Engineer: Which surface does this 69-residue minibinder cover on its target, the transcriptional regulatory protein LiaR from Actinomycetota?

The target is: MTVRVLLVDDEELVRTGLRAVIGAEPDLEVVGEAVDGAEVVGLVRRLRPDVVLMDVRMPAVDGITATRELLRRPDPPRVLVLTTFGHDRYVYDALRAGATGFLLKRTPPRDIVRAVHTVVTGESLLFPAAVRELVAGFAGDGGDRLAGAGLTAREGDVLRLVARGLSNAEIAAELHLGVETIKTHVAGVLAKTGSRDRTQAVVAAYESGFVDPRFPAG

The starting binder is: SHGMTKAQREERMAFLRELAIKLWNLYRPVKMLFFAGDDPKLSAEEFEEFKRKVYAKLRAIKKELKELA

Computed backbone of the complex, before any changes:
């Protein structure tokens, strides 16, 4: 199965380089390119990519704005935001806008490819420690996104472990269950929390207060 | 014309510095991919053209940054 990637960056040379890096992988395909966030919704509708590699800074419509627009539509792609430097607030805003993850532009090619696969499979967080620190550090006394969600006791246990950054395999080992059982619980958590992916469930858990941002034990 | 405000000049300089970082960070991975010894997906001609364009762009960026300073 080939993962279909849309490249979004205003610089032709950057897109050429990314096309070369991604095109070298048999399991990935660049299906289109955009020069600005303004084009992204239309291209996503036509091309139906699995992943959008989204540059943050673009002249007319920036990558965070484009991410919000994509996520307001049905069946959005996964969005992986590329950033030059660790601007914590900016990265957090991208995650809250619905991005599945982020990468630094210094990331080696092998790790870019690995990150694309990680966000598509959804069985673990990309950079779980960094996601936890950002969300815990910026999450206020959240709304009640999880109020009335109807999580079972087991789904609650699974969500706590997801929020700690454990993969499906790690959760399965922790709870002494099969990996397929954990996948089913994660799907239930995503559905009940209105989360499109694992990253969004983590954001919801911290922002609602379901997980104590100071530390899991207090 | 030469009607840029100080704020417009500073914003342009920040953009150019970020673009140079993006190009440099991407050039090295592409170069390593070409020289890694795997079945290359980029011809020697394609790599030389990419290299030429990147270096020309970086020189143009450096020149513009000096003019804006």
């Amino acid at each position: 199965m080939t993962v279909r990637v849309l490249l979004v960056d205003d610089e032709e040379l950057v897109r050429t380089g990314l096309r070369a890096v991604i095109g070298a992988e048999p399991d990935l395909e660049v299906v289109g390119e955009a020069v600005d966030g303004a084009e992204v919704v239309g291209l996503v509708r036509r091309l139906r990519p699995d992943v959008v590699l989204m540059d943050v800074r673009m002249p007319a419509v920036d990558g965070i704005t484009a991410t919000r627009e994509l996520l307001r539509r049905p069946d959005p792609p996964r969005v992986l935001v590329l950033t030059t430097f660790g601007h914590d607030r900016y990265v957090y805003d991208a995650l809250r806008a619905g991005a599945t993850g982020f990468l630094l532009k210094r990331t080696p090619p092998r790790d870019i490819v690995r990150a694309v696969h990680t966000v598509v499979t959804g069985e673990s967080l990309l950079f779980p420690a960094a996601v936890r620190e950002l969300v815990a550090g910026f999450a206020g006394d959240g709304g009640d996104r999880l109020a009335g969600a109807g999580l079972t006791a087991r789904e609650g246990d699974v969500l706590r472990l997801v929020a700690r950054g454990l993969s499906n395999a790690e959760i399965a080992a922790e709870l002494h269950l099969g990996v397929e059982t954990i996948k089913t619980h994660v799907a239930g958590v995503l559905a009940k929390t209105g989360s499109r992916d694992r990253t969004q469930a983590v954001v919801a858990a911290y922002e609602s207060g379901f997980v104590d941002p100071r530390f899991p034990a207090g | 014309s030469h009607g840029m405000t100080k704020a417009q000049r500073e914003e342009r300089m920040a953009f150019l510095r970020e673009l140079a970082i993006k190009l440099w960070n991407l050039y090295r991975p592409v170069k390593m991919l070409f020289f890694a010894g795997d079945d290359p997906k980029l011809s020697a001609e394609e790599f030389e053209e990419f290299k030429r364009k990147v270096y020309a762009k970086l020189r143009a960026i450096k020149k513009e940054l000096k003019e804006l300073a």

Analyst: It covers a largely nonpolar helical stretch from target Leu13 to Ala24, plus nearby target residues including Glu11, Arg57, Thr84, Lys105, Arg106 and Pro109. The binder's first helix makes most of the contacts, while its second lies over target Leu13. All structures and binding changes here are computed, and none is confirmed by measurement.

Engineer: Is the mutant with binder aspartate 39 to leucine a stronger or weaker binder than the start?

Analyst: Stronger, by prediction. Asp39 sits in a binder loop with no stable partner, whereas leucine rests against target Ala20 and Ala24. Binder Leu33 and Lys41 lose touch with Ala24, but leucine plausibly makes a better cover for these small nonpolar side chains. This mutant becomes the parent sequence.

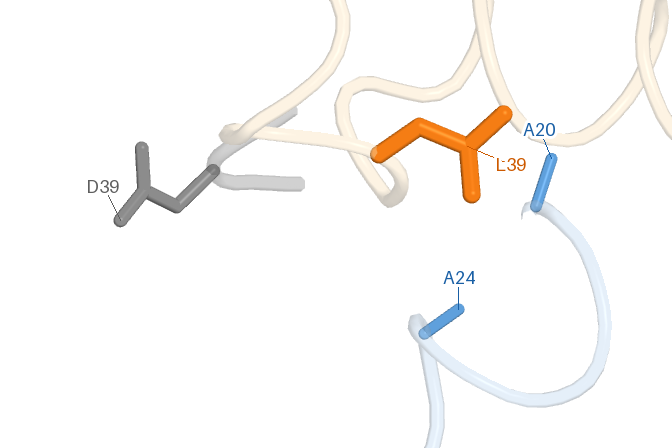
Binder aspartate 39 to leucine beside target Ala20 and Ala24, with the old binder overlaid on the new pose, the old side chain gray, the new one orange and target residues blue. These views use one predicted model apiece and draw its polar contacts as dashes; the text counts only contacts that most of the models share.

Engineer: How does binder valine 30 to glutamine affect the thermodynamic favourability of binding?

Analyst: It is predicted to fall sharply. Val30, on the first helix, lies against target Gly17 and Ala20, and the mutant has no reliable modelled placement. A longer, polar side chain probably suits this close, nonpolar contact poorly. Valine stays.

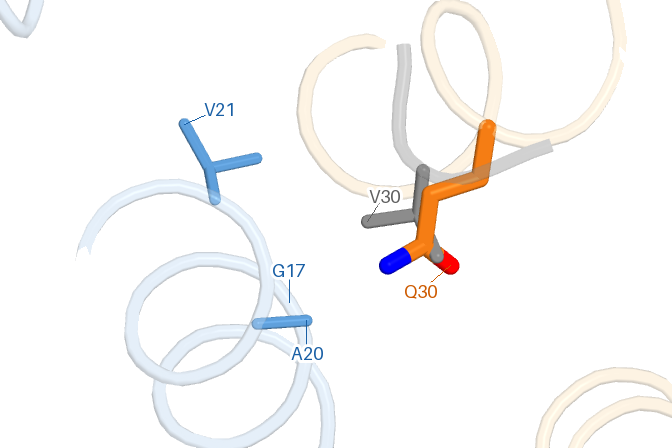
Binder valine 30 to glutamine, overlaid on the parent pose, with target Gly17, Ala20 and Val21.

Engineer: How does binder phenylalanine 15 to tryptophan compare with the parent sequence?

Analyst: It probably matches it in predicted binding. Neither ring holds a lasting target contact from this first-helix position, so the added bulk seems to earn nothing. Phenylalanine is kept.

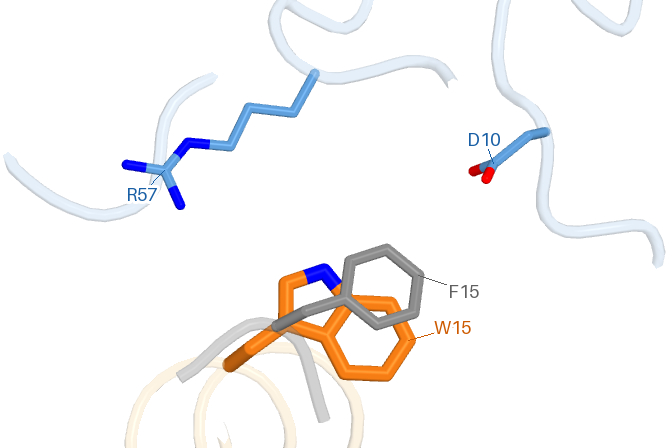
Binder phenylalanine 15 to tryptophan, with target Asp10 and Arg57.

Engineer: Is binder asparagine 25 to aspartate likely to gain or lose affinity?

Analyst: Likely neither; predicted affinity holds. Asn25, on the first helix, leans on target Arg106, while aspartate only grazes it. The opposite charges form no salt bridge in the model, and the substitution is not kept.

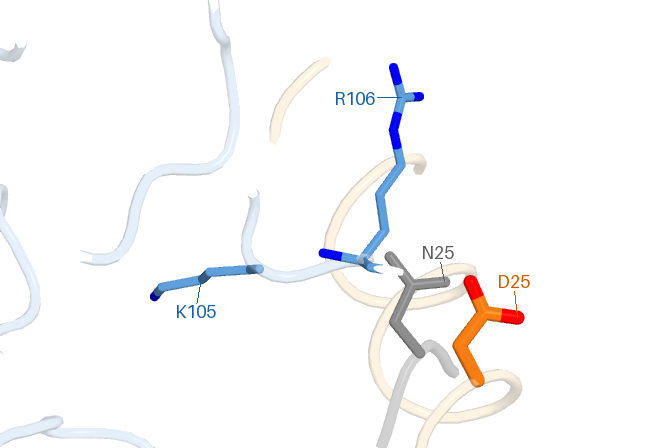
Binder asparagine 25 to aspartate, with target Lys105 and Arg106.

Engineer: How does binder leucine 23 to arginine alter the interaction?

Analyst: The predicted interaction is greatly diminished. Leu23, on the first helix, meets target Leu13, and with arginine no convincing bound arrangement emerges. The likely reason is that this nonpolar spot needs a compact side chain, and arginine is both long and charged. Leucine stays.

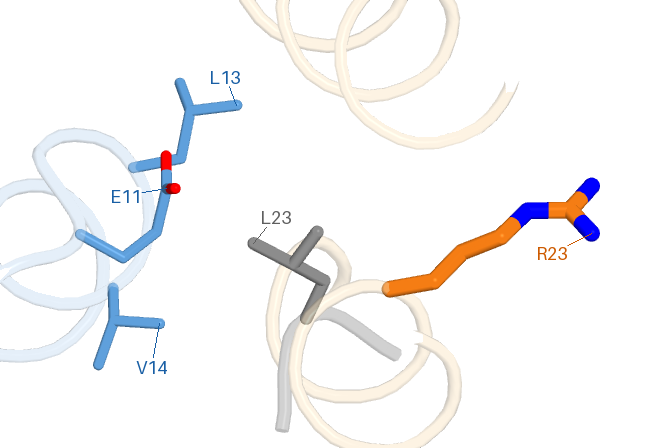
Binder leucine 23 to arginine, overlaid on the parent pose, with target Glu11, Leu13 and Val14.

Engineer: Does binder isoleucine 21 to leucine make binding stronger or weaker?

Analyst: Neither; it is predicted to be about on par with the parent sequence. Ile21, on the first helix, brushes target Arg106, and leucine settles against it more fully. That closer contact brings no evident benefit, so isoleucine remains.

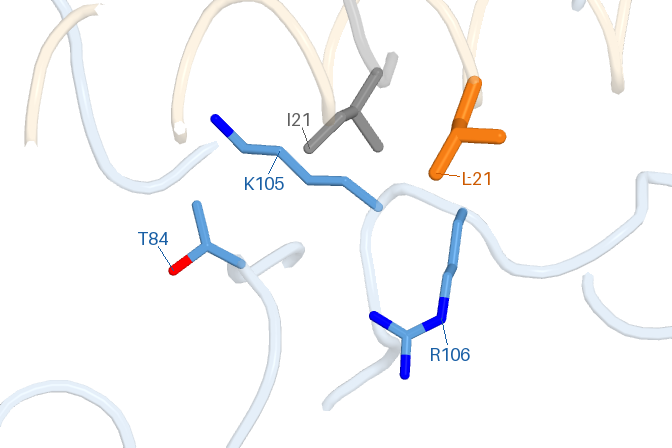
Binder isoleucine 21 to leucine, with target Thr84, Lys105 and Arg106.

Engineer: What happens to the favourability of binding with binder leucine 26 to tyrosine?

Analyst: It goes down in the prediction. Leu26, on the first helix, contacts target Val14 and Leu18. Tyrosine keeps those and reaches target Lys105 and Ile112, but binder Phe50 loses target Gly17. The larger ring may disturb neighbouring packing, and it is not carried forward.

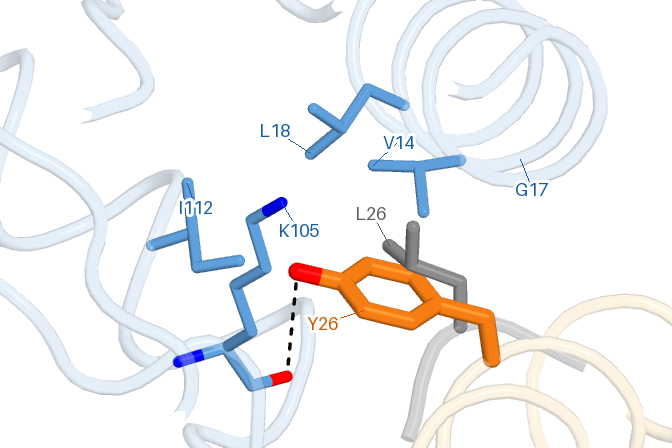
Binder leucine 26 to tyrosine, with target Val14, Gly17, Leu18, Lys105 and Ile112.

Engineer: Evaluate binder leucine 19 to methionine against the parent sequence.

Analyst: It is expected to match it. Either side chain rests on target Glu11 from the first helix, as suits an exchange of similarly sized nonpolar residues. Binder Leu39 slips off target Ala24 at no apparent cost. The parent sequence stands.

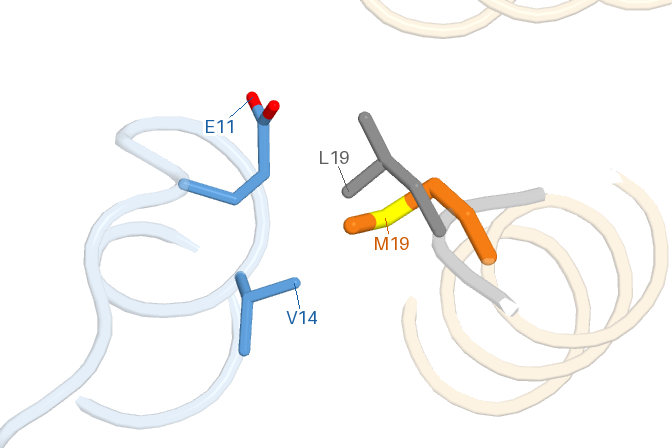
Binder leucine 19 to methionine, with target Glu11 and Val14.

Engineer: Would binder leucine 26 to glycine gain or lose affinity?

Analyst: Probably neither; computed affinity holds. Glycine gives up leucine's contacts with target Val14 and Leu18 and only skims target Gly17. Elsewhere, binder Ile21 gains target Thr84, binder Leu23 gains target Glu11, and binder Lys22 forms a salt bridge with target Asp10. Binder Glu18, Val30 and Leu39 lose target Thr84, Ala20 and Ala24, respectively. This resettling may offset the missing side chain, suggesting that the site tolerates lost bulk better than added bulk. Leucine is retained.

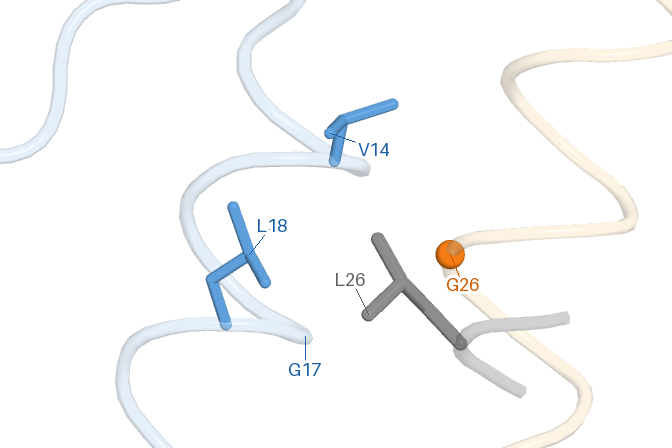
Binder leucine 26 to glycine, with target Val14, Gly17 and Leu18.

Engineer: What does binder proline 29 to tyrosine do to the interaction?

Analyst: The modelled interaction is greatly enhanced. Pro29 touches only target Pro109, while tyrosine spans target Val21, Pro109 and Arg110. Binder Leu23 also gains target Val14, and binder Leu26 gains target Pro109. The ring probably covers more nonpolar surface, and replacing proline may steady the first helix by restoring a backbone hydrogen bond. This mutant becomes the parent sequence.

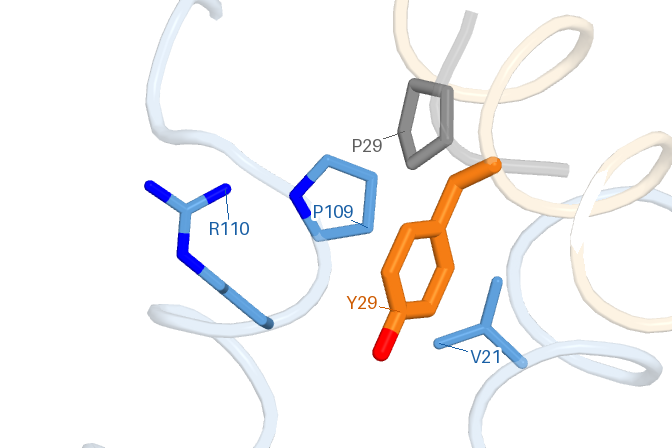
Binder proline 29 to tyrosine, with target Val21, Pro109 and Arg110.

Engineer: Is the mutant with binder glutamate 11 to alanine stronger or weaker?

Analyst: Neither, according to the prediction. The binder's Glu11, on the first helix, forms a salt bridge with target Arg57, and alanine has no persistent contact. Such charge pairs often add little where water competes for them, which may apply here. Glutamate stays.

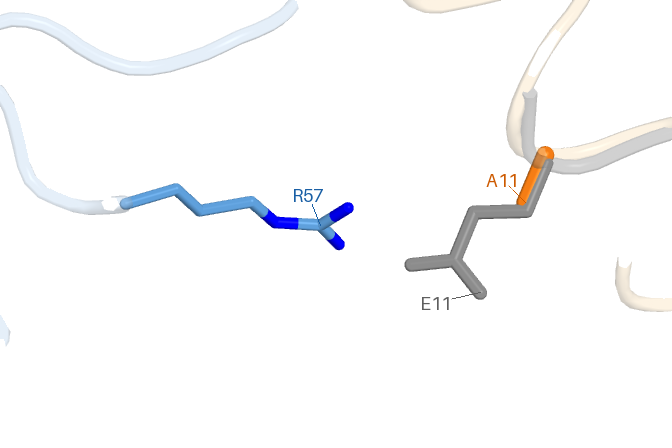
Binder glutamate 11 to alanine, with target Arg57.

Engineer: How is the favourability of binding affected by binder leucine 23 to tryptophan?

Analyst: It drops steeply in the prediction. Leu23 now nestles against target Leu13 and Val14, and the mutant cannot be placed on the target with confidence. Since both arginine and tryptophan fare badly, size and shape probably matter here beyond being nonpolar. Leucine is kept.

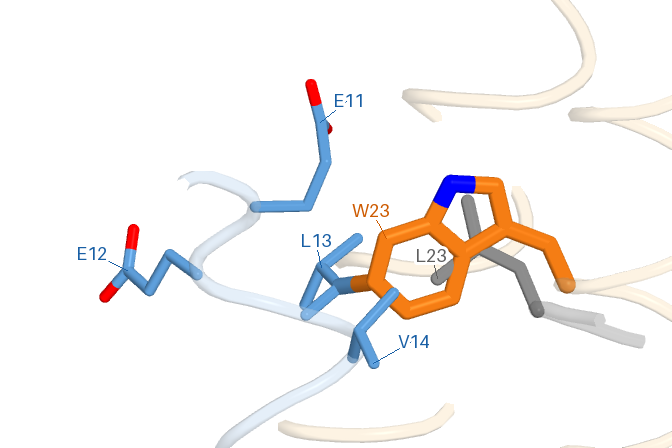
Binder leucine 23 to tryptophan, with target Glu11, Glu12, Leu13 and Val14.

Engineer: How does binder lysine 22 to threonine fare against the parent sequence?

Analyst: It probably outperforms it in predicted binding. Lys22, on the first helix, forms a salt bridge with target Asp9 and touches target Val14 and Lys105. Threonine keeps the Lys105 contact and hydrogen-bonds to the backbone of target Arg106. Binder Phe15 gains target Thr84 and Phe85, and binder Lys53 pairs with target Glu12, while binder Lys57 loses its salt bridge to target Glu11. A short, neutral side chain may seat the helix better and avoid repulsion from target Lys105. Threonine joins the parent sequence.

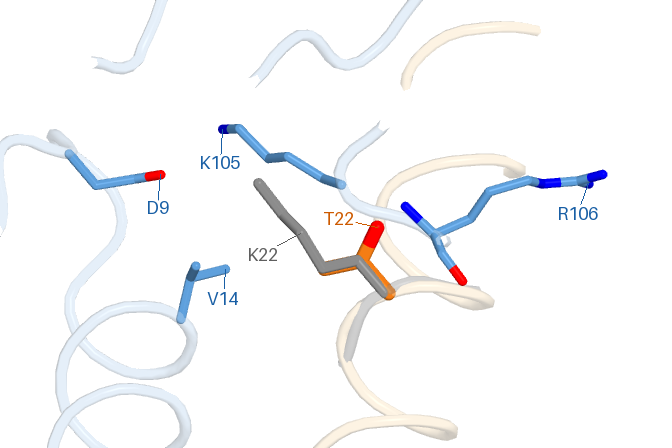
Binder lysine 22 to threonine, with target Asp9, Val14, Lys105 and Arg106.

Engineer: Assess whether binder alanine 14 to glutamate gains or loses affinity.

Analyst: Affinity is expected to hold. Both residues lie against target Phe85 from the first helix. Binder Lys57 regains its salt bridge with target Glu11, without a clear advantage, so alanine remains.

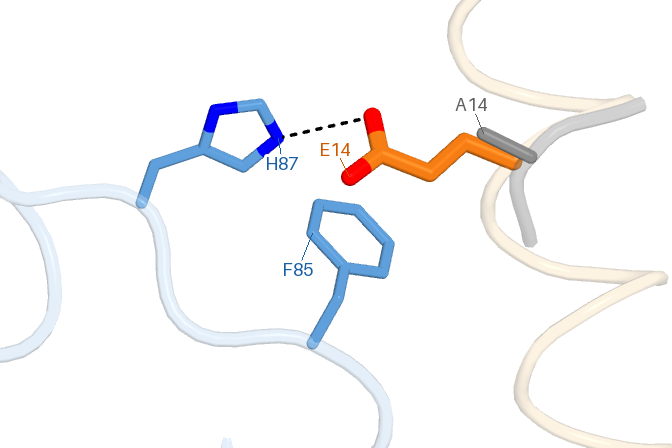
Binder alanine 14 to glutamate, with target Phe85 and His87.

Engineer: How does the substitution of binder glutamate 11 to tryptophan alter the interaction?

Analyst: It leaves the predicted interaction essentially unaltered. The binder's Glu11 now rests on target Phe85, and tryptophan touches both that residue and target Arg57. The contacts do not explain why the extra reach brings nothing. The parent sequence is unchanged.

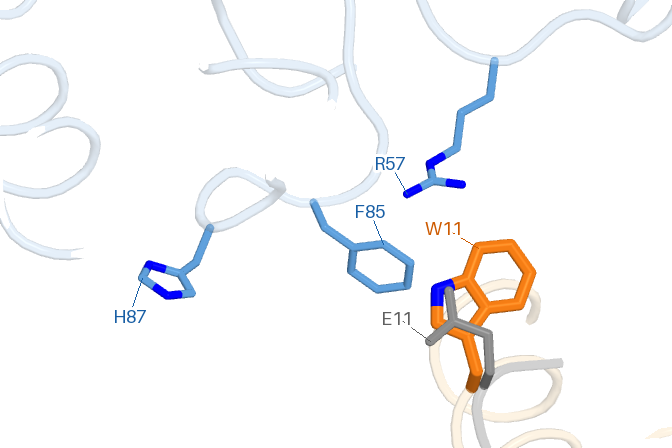
Binder glutamate 11 to tryptophan, with target Arg57, Phe85 and His87.

Engineer: Does binder leucine 19 to proline give stronger or weaker binding?

Analyst: Neither; it is computed to be about level with the parent sequence. Leu19 now only grazes target Glu11 and Val14, and proline makes no lasting contact, while binder Phe15 loses target Thr84. As with methionine, this side chain seems to matter little, though the contacts do not explain why a helix tolerates proline here. Leucine stays.

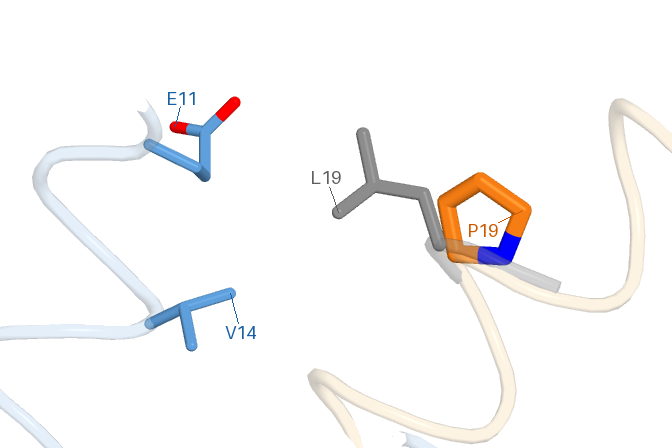
Binder leucine 19 to proline, with target Glu11 and Val14.

Engineer: Which design comes out best overall?

Analyst: The one combining binder aspartate 39 to leucine, proline 29 to tyrosine and lysine 22 to threonine. It is predicted to bind far better than the start, with a confidently modelled interface.

Its sequence is: SHGMTKAQREERMAFLRELAITLWNLYRYVKMLFFAGDLPKLSAEEFEEFKRKVYAKLRAIKKELKELA

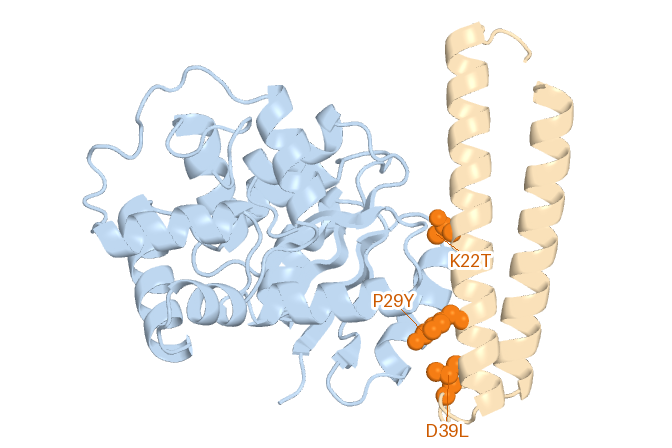
The whole final complex, with the target pale blue, the binder pale orange and the substituted binder side chains Thr22, Tyr29 and Leu39 as orange spheres.

Engineer: What does this target want from a binder?

Analyst: The predictions favour well-fitted nonpolar side chains along the target helix: binder Leu23 on target Leu13 and Val14, binder Val30 on target Gly17 and Ala20, and binder Leu39 on target Ala20 and Ala24. Binder Phe50 and Val54 also cover target Leu13, though no mutant tests them. Alongside, the predictions favour an aromatic ring at binder position 29, across target Val21, Pro109 and Arg110, and a short polar residue at binder position 22 that reaches the backbone of target Arg106.

On the binder, they argue against arginine or tryptophan at 23, glutamine at 30 and tyrosine at 26, although glycine is tolerated there. The substitutions at binder positions 11, 14, 15, 19, 21 and 25 change little, so an extra contact or salt bridge alone is no reason to expect tighter binding.